The target was the bacterial tRNA (cytidine/uridine-2'-O-)-methyltransferase TrmJ.

Target sequence: MNDVLGNIRVVLVGTLYHGNVGSACRAMANMGVKELVLAGPRLCDDAGEAARMAVHATDILTARREVASLAEAVSDCAFVVGTTARGGLYRQHVKTPREVAPELLRLASGGKVALVFGREDKGLSNDEIGLCTHLVRIPVHPDYTSLNLSQAVLLCCYELYSAMGVYEPPVEKSPPALAARKHKLADMWRAMLLQIGFMKADKADHMMQGVQRIFSRGVYSDDDVSILMGVARQADWAARHGGGVRPKGSTRSGGGHAAH

Starting minibinder sequence: SALEALADLTLAQIKARGLNLSDYKNYSDFKDVVMDKAERSDGRESLIYILIAVAIAVLASMTYAGEGLSDDEKQDKMFARLARRS

In silico complex, binder last:
Amino acid sequence: MNDVLGNIRVVLVGTLYHGNVGSACRAMANMGVKELVLAGPRLCDDAGEAARMAVHATDILTARREVASLAEAVSDCAFVVGTTARGGLYRQHVKTPREVAPELLRLASGGKVALVFGREDKGLSNDEIGLCTHLVRIPVHPDYTSLNLSQAVLLCCYELYSAMGVYEPPVEKSPPALAARKHKLADMWRAMLLQIGFMKADKADHMMQGVQRIFSRGVYSDDDVSILMGVARQADWAARHGGGVRPKGSTRSGGGHAAH
Amino acid sequence: SALEALADLTLAQIKARGLNLSDYKNYSDFKDVVMDKAERSDGRESLIYILIAVAIAVLASMTYAGEGLSDDEKQDKMFARLARRS
Repeated sequence: MNDVLGNIRVVLVGTLYHGNVGSACRAMANMGVKELVLAGPRLCDDAGEAARMAVHATDILTARREVASLAEAVSDCAFVVGTTARGGLYRQHVKTPREVAPELLRLASGGKVALVFGREDKGLSNDEIGLCTHLVRIPVHPDYTSLNLSQAVLLCCYELYSAMGVYEPPVEKSPPALAARKHKLADMWRAMLLQIGFMKADKADHMMQGVQRIFSRGVYSDDDVSILMGVARQADWAARHGGGVRPKGSTRSGGGHAAH
Repeated sequence: SALEALADLTLAQIKARGLNLSDYKNYSDFKDVVMDKAERSDGRESLIYILIAVAIAVLASMTYAGEGLSDDEKQDKMFARLARRS
């Protein structure tokens, strides 16, 4: 079971043109990447353009899923890699596809990895970037900074394919947490942070964008997520019940713990 | 007490990262800096910065529950108390 590229999913967000979808399928096929998801596609051109541009990659095109949002597209992914043209958006280190490829192959041996590409005209939104565990920027000549969507897909897939020659599978004790679990974690933390007064309802969406980015980068395993869910649960309970800790032996379903 | 243990642990984590609460005007200023550091850090270090900021808000909420104070007032009171203690 060493089909590491089989754990790579290409996600195109808000795509305007069927021709670019077809060209992306061809780029994927050339590099051994087979799974395509369209998140909120807008598709303004002739639907036949996708098949014409896909050529021998029509299997990828035909098997594609279409979903309403990036969050849905990556709910079963442990790692979400966003591509951005913007170099300093969040002050975190933004790697090139070449720099990140060995790490992504290592991660793909343990869980599904999404490569996410934004709209032809506007890229990824701040909320969508907040779902990303990694950000990647393709370096281009400063006098000609625009890349076609399928060129971006090709470059990222090529760096993964090329890195296969140096790949060593990692050993992991706890499975990586899926994006759906991380999303539930963020929802639990939102509720807790409001309850303790860390943030106010009118500012919560903005604050949670930052928190979500941090959880995407810093939380890797189911065990990590379970610990953080426990923190949210206990803090929320304490704030609702007058500042105490959850009493021993008084838990509802008999889930109490014996010792101090 | 559990609140004292949380306060001591929180102060230890702040000190370990070279931060001094008296360098900041209030909790809001400290929170902004810590959340920025969390976004610029990797791995579990990012989580520790978040937990520092959240721990102060938890301590404030639990310590001053029922006193008729706004969340901001509770948090600034707790921040000042911790700054004196550190």

All structures and binding outcomes described here were computed predictions, and none was measured.

## Mutant 1: I50K

I50K put a lysine into helix 3 of the binder, where the isoleucine had rested against target I214. The mutation was predicted to be a large loss for binding, and the starting design was kept. The mutant could not be placed reliably on the target, so its contacts were unknown. The likely problem was the cost of burying a charge on a hydrophobic surface.

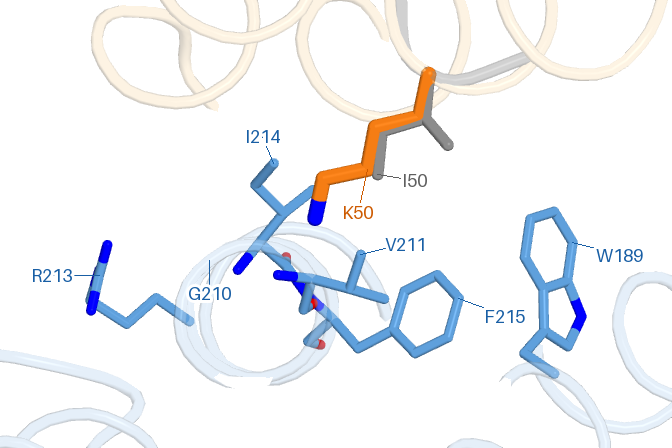
I50K laid onto the earlier design's pose, with the old side chain in gray, the new one in orange, and target residues including W189, V211, I214 and F215 in blue. In every panel, a dashed line is a polar contact in that particular model; a bond that most other predictions lack is treated as absent in the text.

## Mutant 2: S46E and A65N

S46E changed a helix 3 serine that grazed target I214 and R217, and A65N changed a loop alanine that lay against target G242. With both mutations, the modelled complex seemed more loosely bound than the starting design, and neither was kept. No trustworthy pose emerged. Either larger polar side chain may have fitted poorly where a small one had sat, but their effects could not be separated.

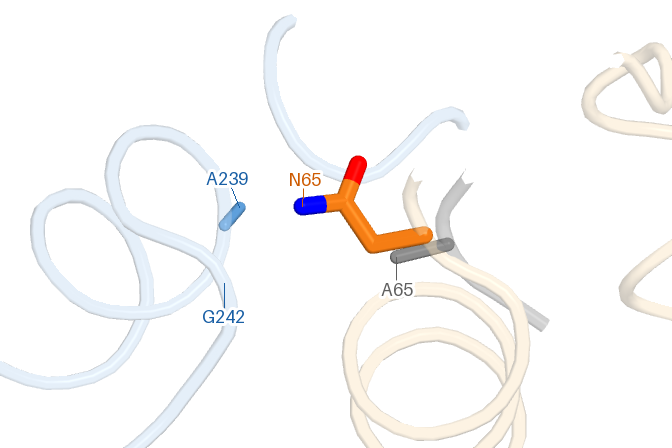
A65N in close-up, with target A239 and G242.

## Mutant 3: L47Q and I50Y

L47Q and I50Y both fell in helix 3, where the leucine had touched target F215, G218 and V219 and the isoleucine had touched target I214. If tested, this mutant would be expected to come out behind the starting design, which stayed in place. Its binding geometry was uncertain. Both mutations brought polar groups to a largely nonpolar patch, which may have been costly, although the pair could not show how tyrosine would fare alone.

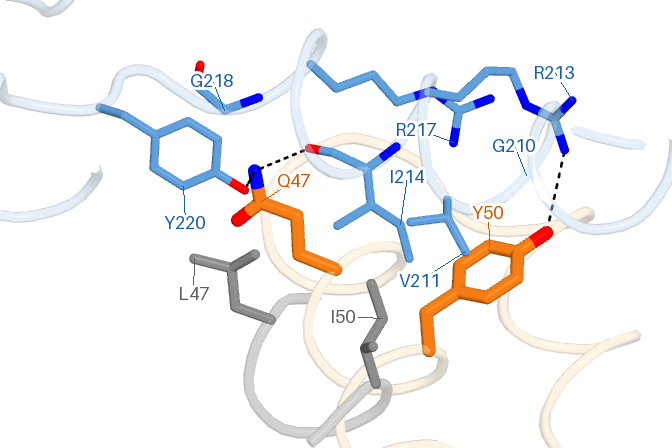
L47Q and I50Y, with target residues including V211, I214, R217 and G218.

## Mutant 4: A57L

A57L enlarged a helix 3 alanine that nestled against target I196 and F198. The mutation was a predicted loss for binding relative to the starting design and was dropped. There was no dependable model of the leucine's contacts. Plausibly the methyl group already filled the available space, and a longer branched side chain held the helix off the target.

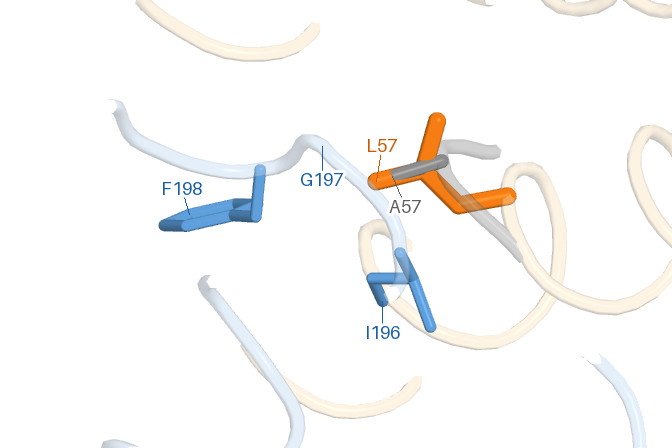
A57L beside target I196, G197 and F198.

## Mutant 5: V54W

V54W replaced the helix 3 valine that sat among target M192, L193 and F198. With tryptophan there, the predicted complex seemed far more loosely bound, so the starting design remained the best so far. The prediction did not settle on a convincing arrangement. Since both side chains are hydrophobic, size was the probable cause, with the indole too bulky for a space that suited valine.

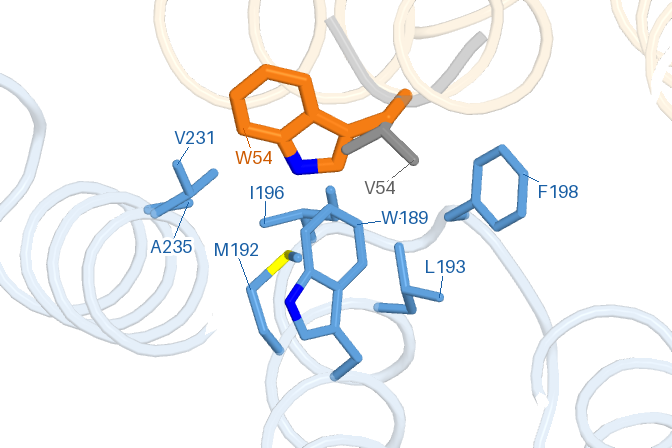
V54W among target residues including W189, M192, L193 and F198.

## Mutant 6: M35S and M62R

M35S shortened a helix 2 methionine that leaned on target F198, while M62R replaced a helix 3 methionine that met target A238. In a test, the pair would be predicted to trail the starting design, and it was set aside. The pose was too doubtful to yield contacts. Serine may have left target F198 less covered, or arginine may have brought charge to a nonpolar contact, or both.

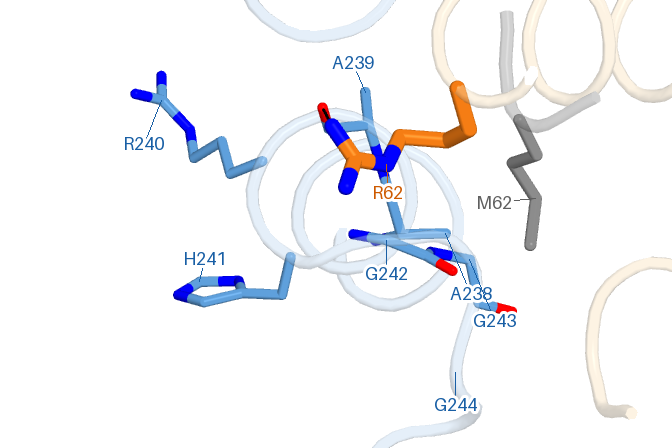
M62R beside the target stretch from A238 to G244.

## Mutant 7: A38Y and S46Y

A38Y and S46Y swapped two small binder residues for tyrosines. A38, in helix 2, had packed against target I214 and hydrogen-bonded through its backbone to target R217, while S46, in helix 3, only brushed those residues. Together the mutations were a large computed loss for binding against the starting design and were discarded. No reliable complex was obtained. Crowding around target I214 and R217 seemed the likeliest explanation, though either ring could have been responsible.

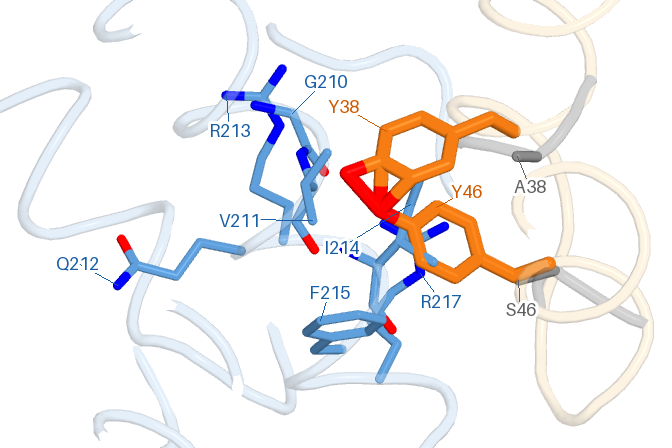
A38Y and S46Y laid onto the earlier design's pose, with target residues including R213, I214 and R217.

## Mutant 8: K31G and E39N

K31G and E39N both altered helix 2. Binder K31 had lain against target F198 and hydrogen-bonded to its backbone. Binder E39 had formed a salt bridge with target R213, touched target I214 and used its own backbone to hydrogen-bond to target R217.

With these mutations, the modelled complex seemed less tightly bound, and the starting design again stood. The mutant's position on the target was unresolved. Glycine has no side chain to replace the lysine's and tends to destabilize helices, and asparagine cannot form a salt bridge, so either mutation could have accounted for the decline.

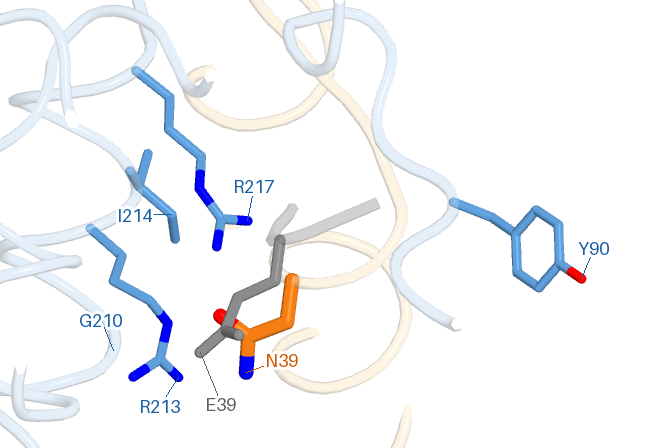
E39N with target residues including Y90, R213, I214 and R217.

## Mutant 9: I50F

I50F put phenylalanine in place of the helix 3 isoleucine that contacted target I214. If tested, this mutant would be expected to come out far ahead of the starting design, and it became the best design so far.

The ring kept the contact with target I214 and also reached target W189, F198, V211 and F215. Nearby, binder L47 picked up target I214 and binder V54 picked up target W189, while binder E39 lost its packing against target I214. Isoleucine had apparently left an aromatic-rich pocket underfilled. Such a pocket would also explain the poor showing of lysine, and the earlier tyrosine may have been let down by its hydroxyl or by the accompanying L47Q.

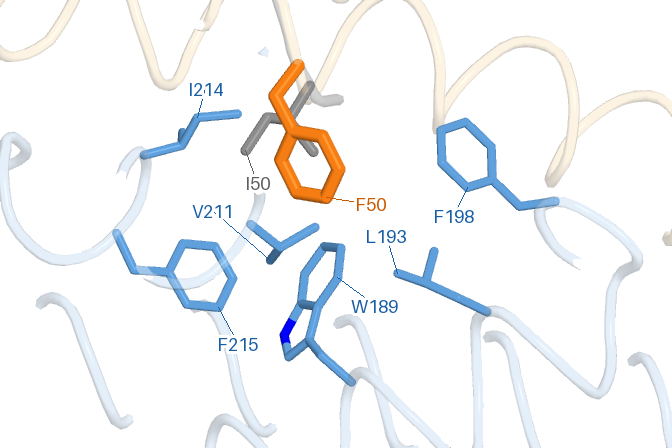
I50F with target W189, L193, F198, V211, I214 and F215.

## Mutant 10: D71G

D71G, made on the I50F design, removed a helix 4 side chain that rested on target G197. The mutation was predicted to be a loss for binding and was not carried forward. The glycine made no persistent contact with the target. The missing packing probably mattered, and the extra backbone flexibility may also have loosened helix 4.

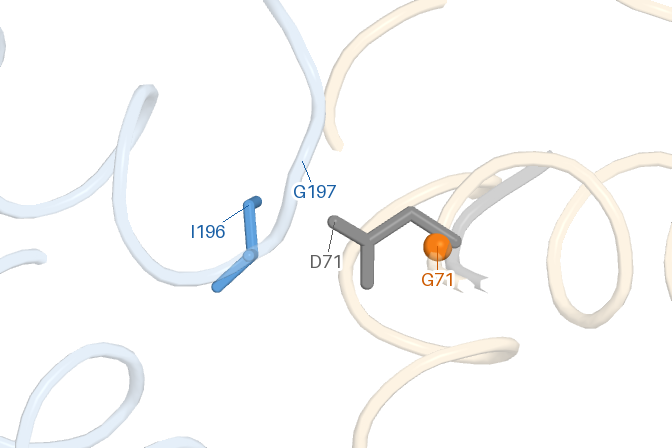
D71G beside target I196 and G197.

## Mutant 11: Q75V

Q75V replaced a helix 4 glutamine that, in the I50F design, hydrogen-bonded to the backbone of target I196 and G197. With valine, the computed complex seemed more loosely bound, so the glutamine stayed. The new residue had no consistent partner on the target. Valine is short and its side chain cannot hydrogen-bond, which presumably left this stretch of target backbone less well satisfied.

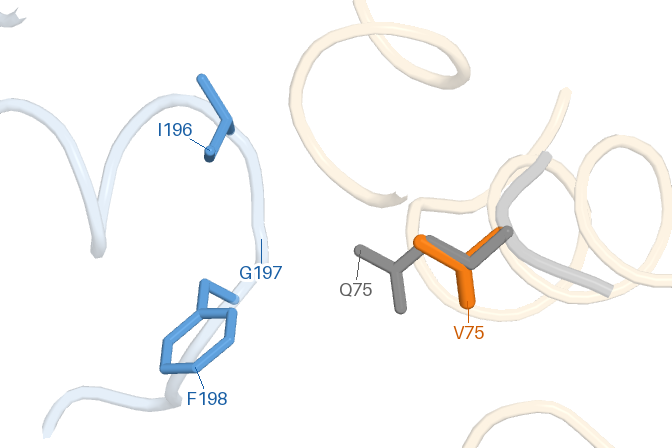
Q75V with target I196, G197 and F198.

## Mutant 12: V58Y and S61K

V58Y and S61K lay about a turn apart on helix 3. The valine had made only glancing contact with target I196 and A235, and the serine had sat against target I196. Put to a test, the pair would be predicted to finish ahead of the I50F design, and both mutations joined I50F in the best design so far.

Binder Y58 packed against target I196, A235 and A238, while binder K61 retained the contact with target I196 and added a hydrogen bond to the backbone of target Q195. Binder M62 also gained target A239, although binder L47 lost target I214 and binder A65 lost target G242. The longer side chains probably spanned gaps that valine and serine could not, but neither was tried alone, so the credit belonged to the pair.

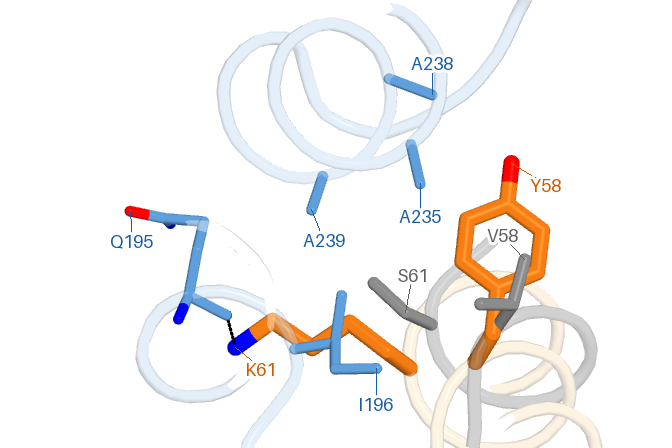
V58Y and S61K with target Q195, I196, A235, A238 and A239.

## Mutant 13: L51R and A65L

L51R replaced a helix 3 leucine that lay against target W189, and A65L enlarged the loop alanine, which by now had no stable contact with the target. The combination was a predicted loss for binding against the best design so far and was rejected.

Binder L65 reached target G242, but binder R51 found no lasting partner. The hydrogen bonds from binder R44 to the backbone of target G218 and from binder S46 to target R217 disappeared, as did the contact between binder F50 and target F198. Losing the leucine's hydrophobic packing may have unsettled helix 3, though a contribution from A65L could not be excluded.

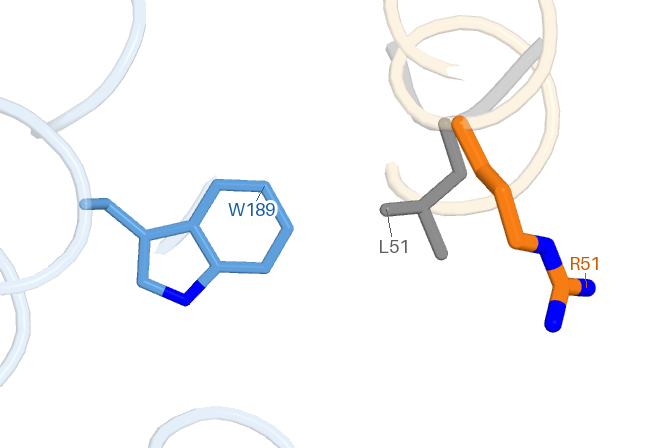
L51R beside target W189.

## Mutant 14: M62V

M62V shortened the helix 3 methionine that stretched across target A238, A239 and G242. With valine, the modelled complex seemed about as tightly bound as the best design so far, which was retained with its methionine. Binder V62 touched only target A238, while binder K61 took up target A239 and binder R44 gained target Y220. Those contacts may have compensated, or the methionine's extra reach may have contributed little.

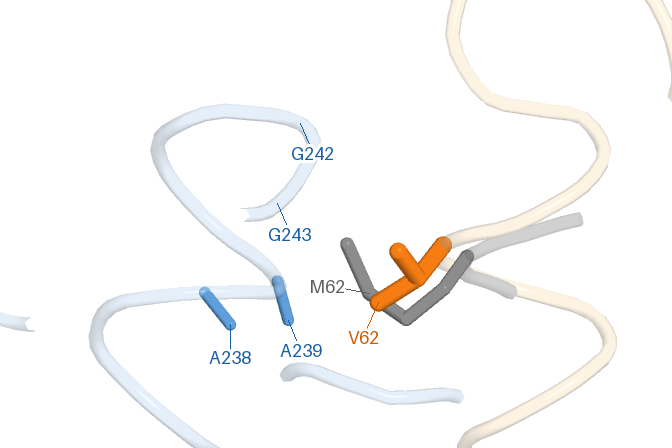
M62V with target A238, A239, G242 and G243.

## Mutant 15: D36T and L51R

D36T removed a helix 2 aspartate that formed a salt bridge with target R91, and L51R again replaced the leucine next to target W189. If tested, this mutant would be expected to fall behind the best design so far, and it was not adopted.

Neither new side chain held a steady contact, and the hydrogen bonds from binder R44 to target G218 and from binder S46 to target R217 vanished again. Their loss in both L51R mutants cast suspicion on the arginine, but it was never tried alone, and the missing salt bridge could have added to the cost.

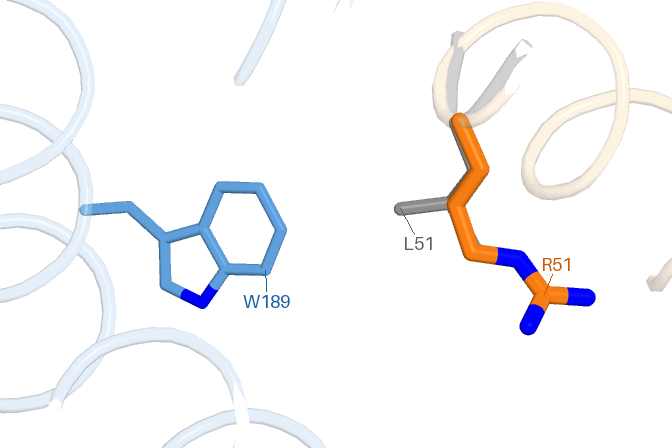
Close-up of L51R with target W189.

## The final design

The best design overall carried I50F, V58Y and S61K. It was predicted to bind far better than the starting design, and its interface was modelled with confidence.

Final sequence: SALEALADLTLAQIKARGLNLSDYKNYSDFKDVVMDKAERSDGRESLIYFLIAVAIAYLAKMTYAGEGLSDDEKQDKMFARLARRS

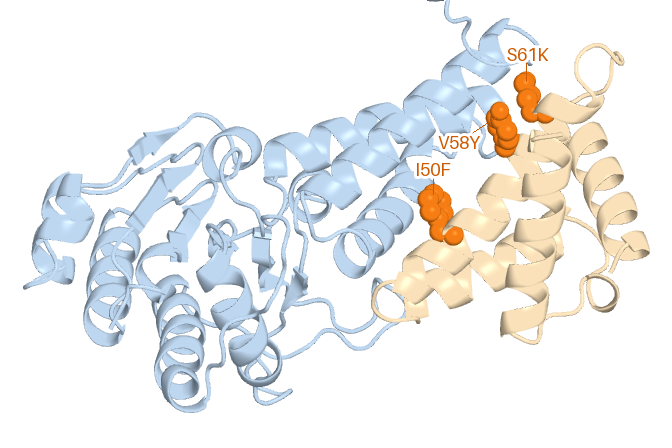
The whole final complex, with the target in pale blue, the binder in pale orange and the side chains that differ from the start as orange spheres.

## What this target wants from a binder

The predictions favored a hydrophobic face on binder helix 3, with each side chain sized to its site. The clearest preference was for phenylalanine at position 50, in the pocket lined by target W189, L193, F198, V211, I214 and F215. Around it they favored valine at 54, alanine at 57 and, on the evidence of paired mutations, leucines at 47 and 51. Tyrosine at 58 together with lysine at 61 extended the interface around target I196, while position 62 accepted methionine or valine.

Beyond that core, the models preferred binder D71 and Q75 against the backbone around target G197. Less directly, they supported small residues at binder positions 38 and 46, binder K31 and M35 against target F198, and acidic residues at binder positions 36 and 39 facing target R91 and R213. Salt bridges from binder R44 to target D224 and from binder D72 to target K200 were also present, but were never probed.

The predictions argued against putting charged or polar groups into the hydrophobic core, removing the polar contacts around it, and adding bulk at positions 54 and 57 or at 38 and 46 together. Larger side chains were favored only where the target appeared to have room for them.